Fitting a minibinder to a DUF4258 protein, one swap at a time

A histidine sits on a helix of our target, a DUF4258 domain-containing protein from Chloroflexota. Several glutamates follow it along the helix, and the strands and loops nearby offer aromatic and aliphatic side chains. This is the site for a 67-residue minibinder made of three helices and a tail. All structures and outcomes here are computed, so they are plausible predictions that no experiment has checked.

Target sequence: MDIASILDLFKRAVRGRQLKISLHALEEALVEHITRPEIETAMLNAQLLEDYPDWWLGPSCLLYGQTEAGRDLHIVAFYSGLPVTIITVYEPYPPKWVTPTLRGGYRQ

Starting binder: SLLKDIKKQIRFAMRKGMPKYAKRLKAIEKKVKKGAGLTKAQALEEVRDVLIDMAGAQAKYNPLPPQ

Modelled complex:
Amino acid sequence: MDIASILDLFKRAVRGRQLKISLHALEEALVEHITRPEIETAMLNAQLLEDYPDWWLGPSCLLYGQTEAGRDLHIVAFYSGLPVTIITVYEPYPPKWVTPTLRGGYRQ
Amino acid sequence: SLLKDIKKQIRFAMRKGMPKYAKRLKAIEKKVKKGAGLTKAQALEEVRDVLIDMAGAQAKYNPLPPQ
């Protein structure tokens, strides 16, 4: 799939209430106080940061979007179809992410 | 076979140092061995859910590499 089609799938999932959140993603969101509306808003304005079309669990990608309040979110999700399953969600911070779009070192 | 595949994933989770997920997989294996009303499709979905959660946990600590 091309980037535009992937991003459109995610927008359709949010608008059609076809967004499934994995247990891990839910646990991580609770720890970081990320709400479902924040995830949905970030997905609606997201850019595709990294594409994993050959991931062994299925085609997935890393999205970067912002909440209404300007909070930076990273969302990892499958894009094989609807419903969309969110694999994980977090706020990107140093040292792993120097900025929301720039990976740091893989040590830490 | 289903049991063989589950055991493979248990070993994978242990090799990755993720015993939390190995424990969930062992619980599924036990249900399958007992014939505890779990269909093959239901067991595979439960296994897939564990693997998705495991991948999510890995992504936070280790960026997902290209496959």

The histidine is the target's His24, and it hydrogen bonds with Asp53, Gly56 and Ala57 in the binder's third helix. From the same helix, Leu51, Ile52 and Ala55 meet nonpolar target residues, while the binder's Lys20 and Lys60 pair with the glutamates. Each variant makes one swap in the best design so far and is compared with it.

We begin with F12H in the binder's first helix, where Phe12 has no lasting contact with the target. The variant is predicted to bind better, and the swap is kept. His12 makes no stable contact either, although the binder's Lys60 now leans on the target's Tyr90 in place of Glu28. The contacts offer no clear reason for the gain.

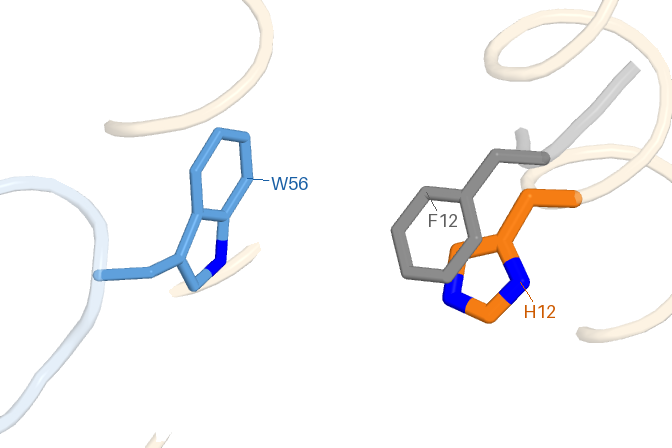
F12H near the target's Trp56, with the old side chain in gray, the new one in orange and the target residue in blue. The close-ups each come from a single predicted structure, whose polar contacts are dashed; the description keeps to bonds found in a majority of the models.

K30E reverses the charge of Lys30, a second-helix residue that does not engage the target. Predicted binding is about the same, so the swap is dropped. The glutamate also stays out of the interface, which probably explains the indifference.

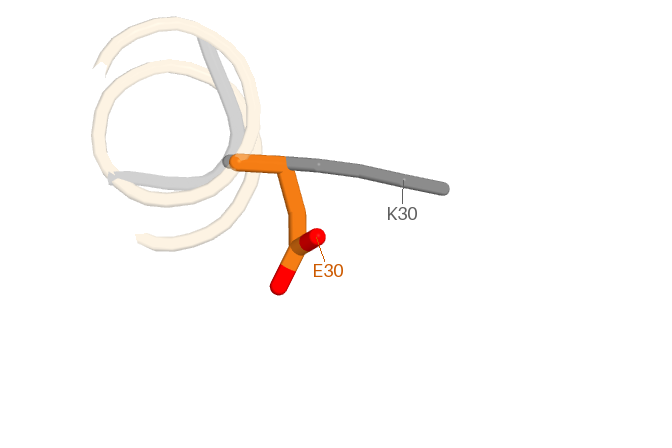
K30E, with no target residue close enough to draw.

K7R trades one positive side chain for another at the binder's Lys7, which has no regular partner on the target. The prediction hardly moves, and lysine stays. Arginine finds no partner either.

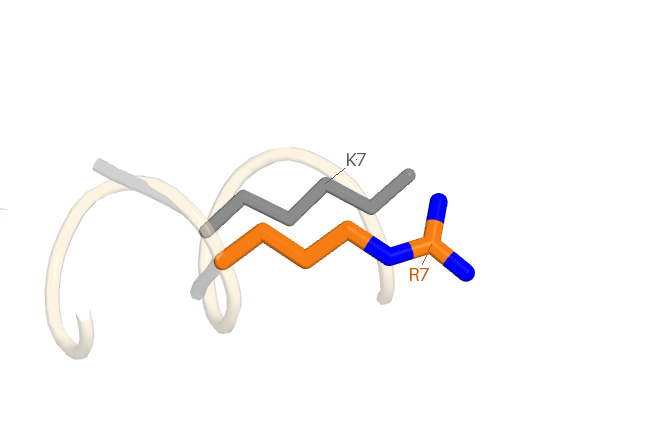
The K7R swap, with no target residue in drawing range.

E45Q removes a negative charge from the third helix, where Glu45 makes no consistent target contact. This variant is predicted to bind better and becomes the best design so far. Gln45 is no more engaged, but the binder's Asp53 settles against the target's Leu23, a contact also seen in the starting design. Shedding a charge may suit this acidic target, though nothing at position 45 itself shows that.

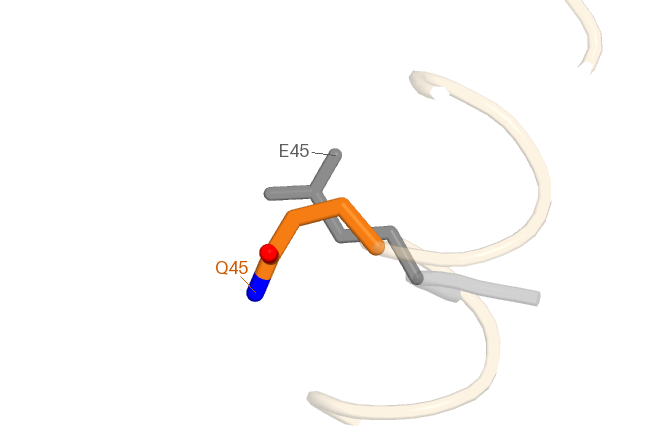
E45Q, with no target residue near enough to show.

Back in the first helix, Q9E replaces Gln9, which has no steady hold on the target. The variant is expected to bind about as well and is set aside. Glu9 just grazes the target's Trp56, apparently too lightly to matter.

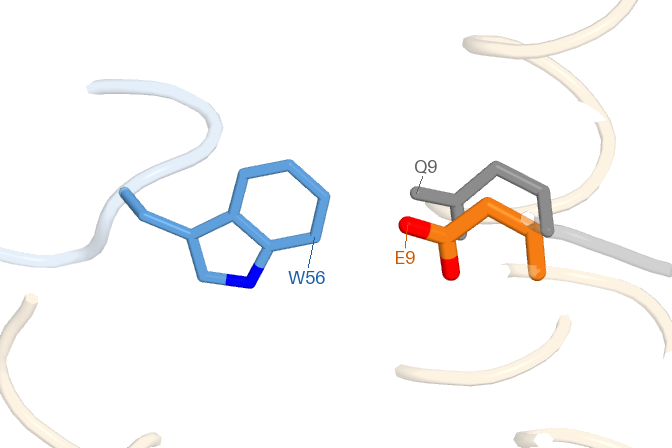
Q9E beside the target's Trp56.

R15K alters Arg15, another first-helix residue without a stable target contact. Modelled binding is essentially unchanged, and arginine remains. Lysine preserves the charge and likewise stays clear of the interface.

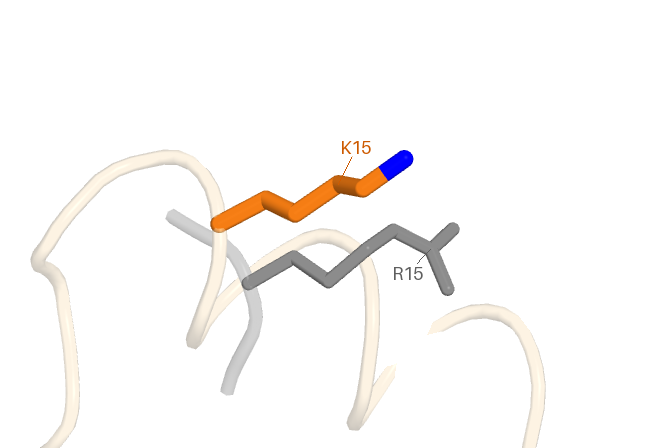
R15K, with no target residue close enough to appear.

Q67N shortens the residue at the tip of the binder's tail, where Gln67 brushes the target's Asp54 and Trp56. Predicted binding stays level, and the swap is not kept. Asn67 loses those light touches, which suggests they contribute little.

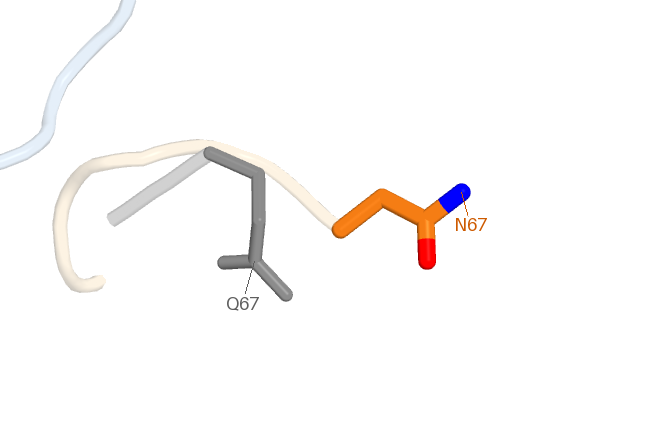
Q67N, with the old binder laid onto the new pose and no target residue near enough to draw.

I52A trims the binder's Ile52, which rests against Phe78 and Ile87 on the target's strands. The variant is predicted to bind far worse and is discarded. With alanine here, the binder can no longer be placed on the target with confidence. A lone methyl group probably cannot cover the hydrophobic patch that isoleucine fills.

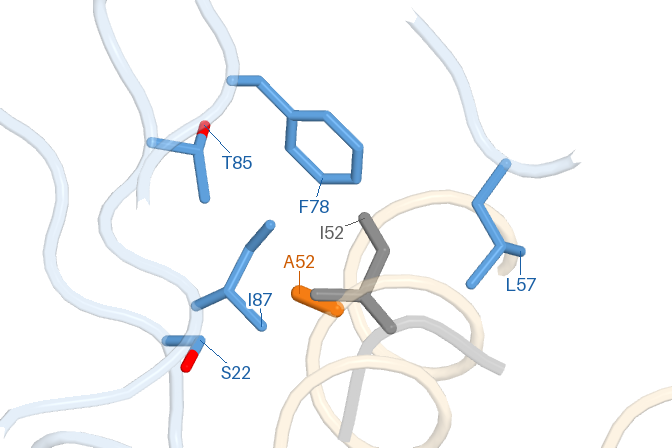
I52A among the target's Ser22, Leu57, Phe78, Thr85 and Ile87.

R24V changes the binder's Arg24, a second-helix residue that only skims the target's Leu23. Predicted binding is much worse, so arginine stays. Val24 has no lasting target contact, and the binder's Asp53 no longer lies against Leu23. These small losses do not fully explain so large a drop. Valine is a poor helix former and also removes a positive charge, and either could contribute.

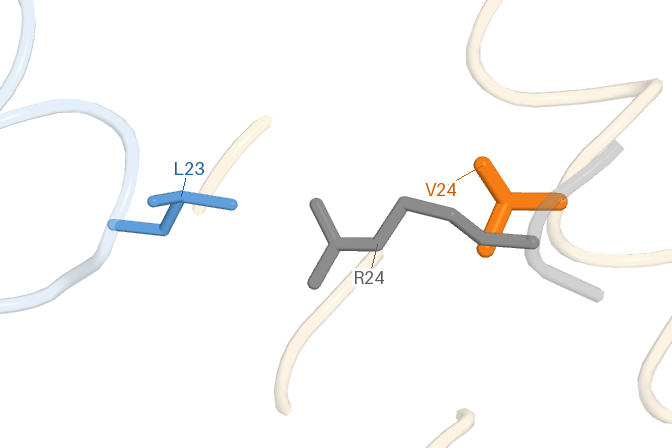
R24V next to the target's Leu23.

G56D adds a side chain at the binder's Gly56, whose backbone hydrogen bonds to the target's His24. This variant is predicted to bind far worse and is dropped. No reliable bound arrangement emerges. Glycine likely lets the helix approach the target closely, leaving little room for aspartate or for the water its charge needs.

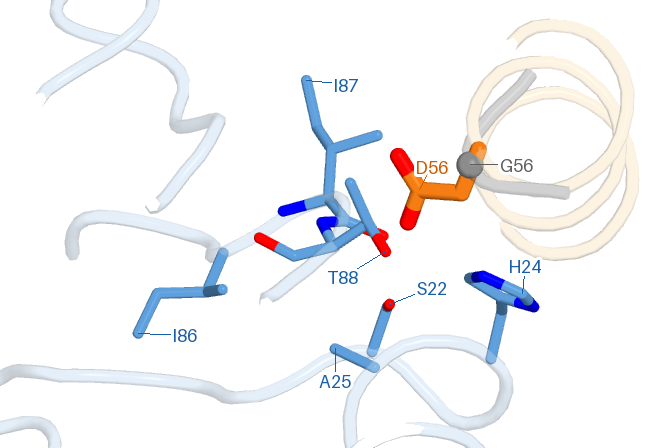
G56D laid onto the earlier design's pose, with the target's Ser22, His24, Ala25, Ile86, Ile87 and Thr88.

I52K returns to Ile52 and its contacts with the target's Phe78 and Ile87. The result is again much worse predicted binding, and isoleucine is retained. The binder's placement becomes uncertain, as it does with alanine. Lysine has length to spare but brings a charge to a nonpolar patch, so the two variants together suggest a need for hydrophobic bulk.

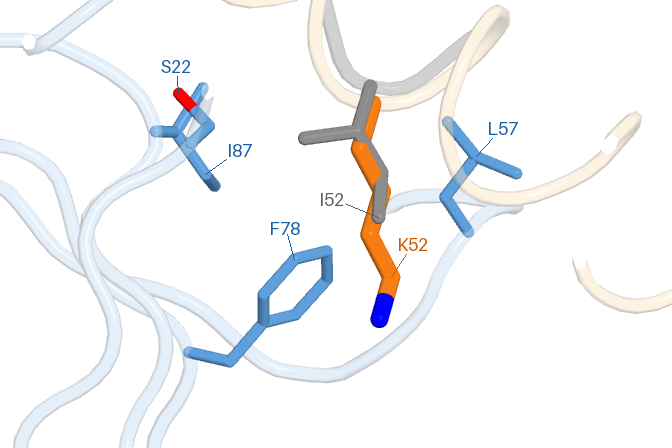
I52K laid onto the earlier design's pose, with the target's Ser22, Leu57, Phe78 and Ile87.

In the tail, P66A replaces Pro66, which lightly touches the target's Asp54 and Trp55. The variant is predicted to bind about equally well and is not carried forward. Ala66 keeps only a glancing contact with Asp54, so the proline ring seems to add little.

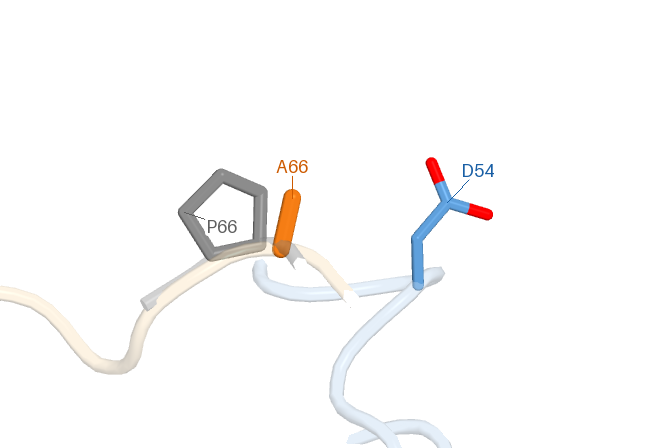
P66A near the target's Asp54.

K60L changes the binder's Lys60, which forms salt bridges with the target's Glu28 and Glu32 and lies against Tyr90. It is predicted to bind worse, and lysine stays. Leu60 nestles against the target's His24, Glu28 and Tyr90 and makes a backbone hydrogen bond to Lys96. Meanwhile, the binder's Pro63 and Leu64 lose their respective contacts with the target's Arg103 and Trp55. The new packing apparently cannot repay the lost salt bridges and looser tail.

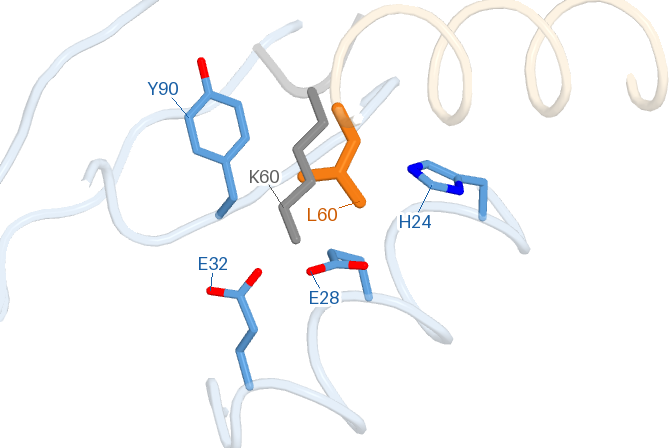
K60L with the target's His24, Glu28, Glu32 and Tyr90.

K60I puts isoleucine in place of the same salt-bridging lysine. This too is predicted to bind worse and is left behind. Ile60 only grazes the target's Trp55, and the binder shifts. Its Tyr61 gains contact with the target's Val76, but its Ala57 loses the hydrogen bond to His24, and its Leu64 leaves Tyr52 and Trp55. Both swaps at position 60 remove the positive charge, making that the likeliest shared cause.

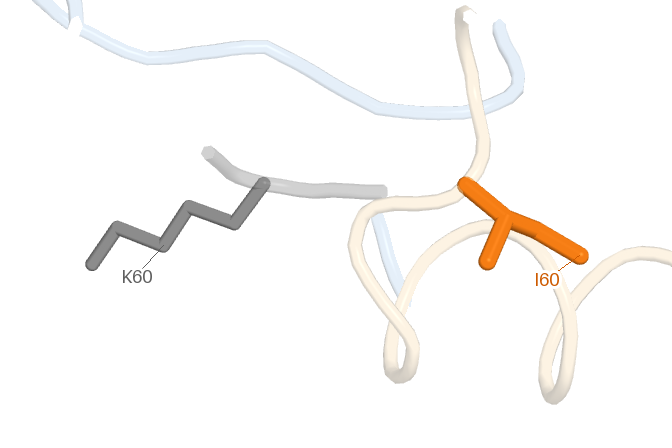
K60I, with the old binder laid onto the new pose and no target residue in drawing range.

E46Q neutralizes Glu46, a third-helix residue with no regular target contact. Predicted binding shows no real change, and the swap is dropped. Gln46 finds no partner either. Set beside E45Q, this suggests that removing a negative charge is not enough in itself.

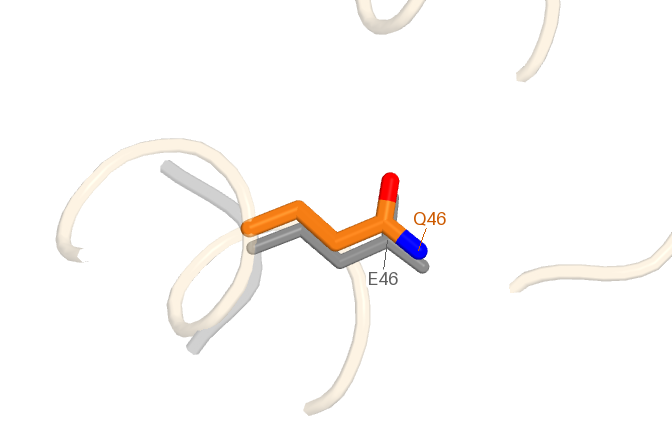
E46Q, with no target residue near enough to draw.

A59I enlarges the binder's Ala59, which just reaches the target's Tyr90. The variant is expected to bind much as before, so alanine remains. Ile59 presses against the target's Val76 and Thr88, but the binder's Lys60 comes away from Tyr90 and its Pro63 from Arg103. The gains and losses may simply cancel.

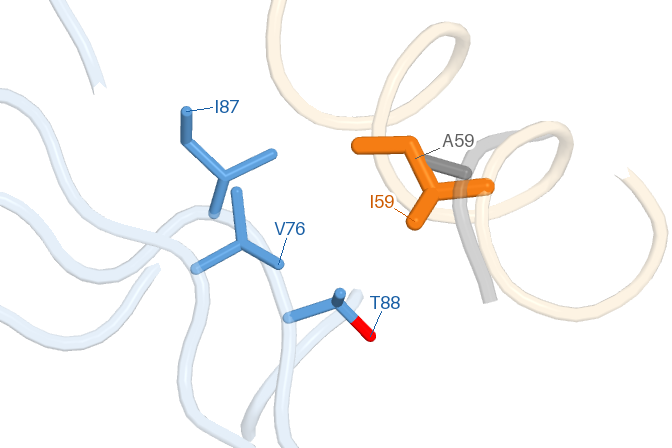
A59I with the target's Val76, Ile87 and Thr88.

P63G removes the ring of Pro63, a tail residue lying against the target's Tyr52, Arg103 and Tyr106. The variant is predicted to bind better, and the swap is kept. Gly63 has only faint contact with the target's Glu50, Tyr52 and Arg103. However, the binder's Tyr61 now sits against the target's Tyr90, hydrogen bonds to it through its own backbone, and also bonds to the backbone of Glu91. Proline restricts a chain's shape, and glycine's freedom plausibly lets the nearby tyrosine settle in.

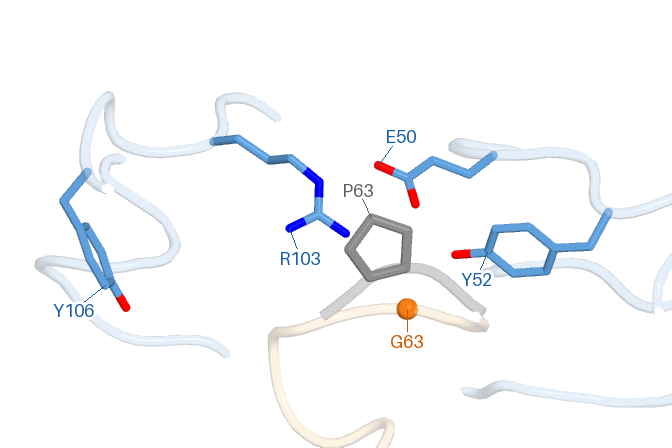
P63G with the target's Glu50, Tyr52, Arg103 and Tyr106.

G56Q tries a neutral side chain at Gly56, the binder's backbone partner for the target's His24. Predicted binding is far worse, and glycine stays. The model finds no convincing way to dock the binder. Since uncharged glutamine fares like aspartate, crowding is a likelier explanation than charge alone.

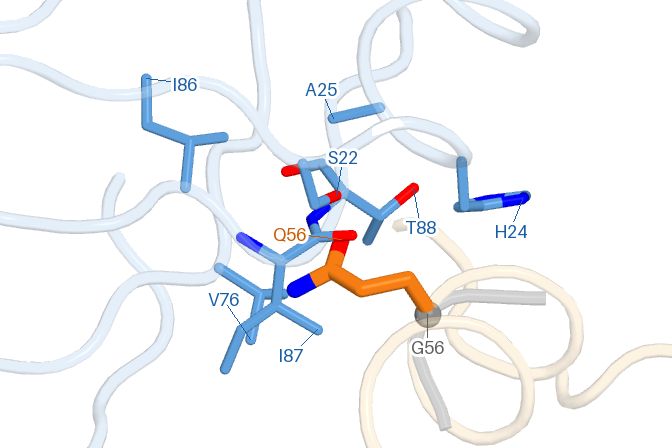
G56Q laid onto the earlier design's pose, with the target's Ser22, His24, Ala25, Val76, Ile86, Ile87 and Thr88.

R48M replaces the binder's Arg48, which hydrogen bonds to the backbone of the target's Leu57. The variant is predicted to bind worse and is not kept. Met48 rests against Leu57, but its side chain cannot donate a hydrogen bond, and nonpolar contact seems an inadequate substitute.

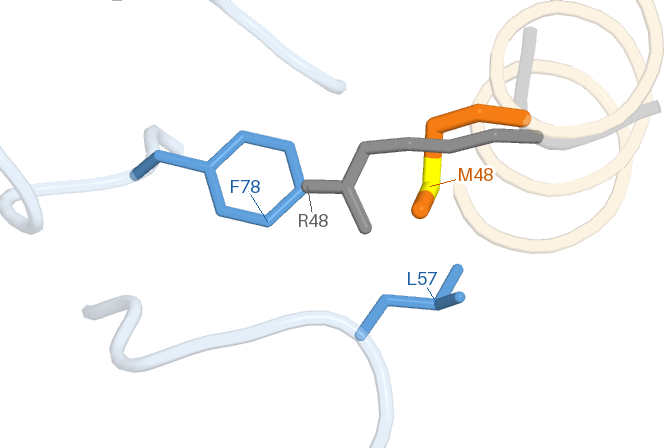
R48M beside the target's Leu57 and Phe78.

The best design overall carries F12H/E45Q/P63G. It is predicted to bind far better than the starting binder, and its interface is modelled with confidence.

Final binder: SLLKDIKKQIRHAMRKGMPKYAKRLKAIEKKVKKGAGLTKAQALQEVRDVLIDMAGAQAKYNGLPPQ

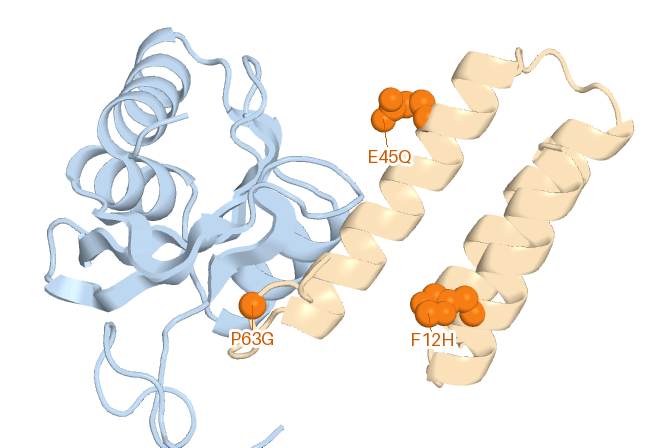
The whole final complex, with the target in pale blue, the binder in pale orange and the side chains that differ from the start as orange spheres.

For this target, the predictions favor a closely fitting third helix. Binder position 52 wants hydrophobic bulk, as isoleucine supplies, against the target's Phe78 and Ile87. Position 56 wants glycine beside the target's His24. On either side, the binder does best with a hydrogen bond donor such as Arg48 for the backbone of Leu57, and a positive side chain such as Lys60 for Glu28 and Glu32. The binder's Lys20, Leu51, Asp53, Ala55, Ala57 and Leu64 also line the interface, though no swap tests them.

In the tail, the predictions prefer glycine to proline at 63, with Tyr61 ending up among the target's Tyr90, Pro92, Lys96 and Trp97. They also favor keeping the binder's His12, Arg24 and Gln45, for reasons the contacts leave unclear. The changes to avoid are shrinking or charging position 52, adding bulk at 56, putting valine at 24, and trading the polar interactions at 48 or 60 for hydrophobic side chains.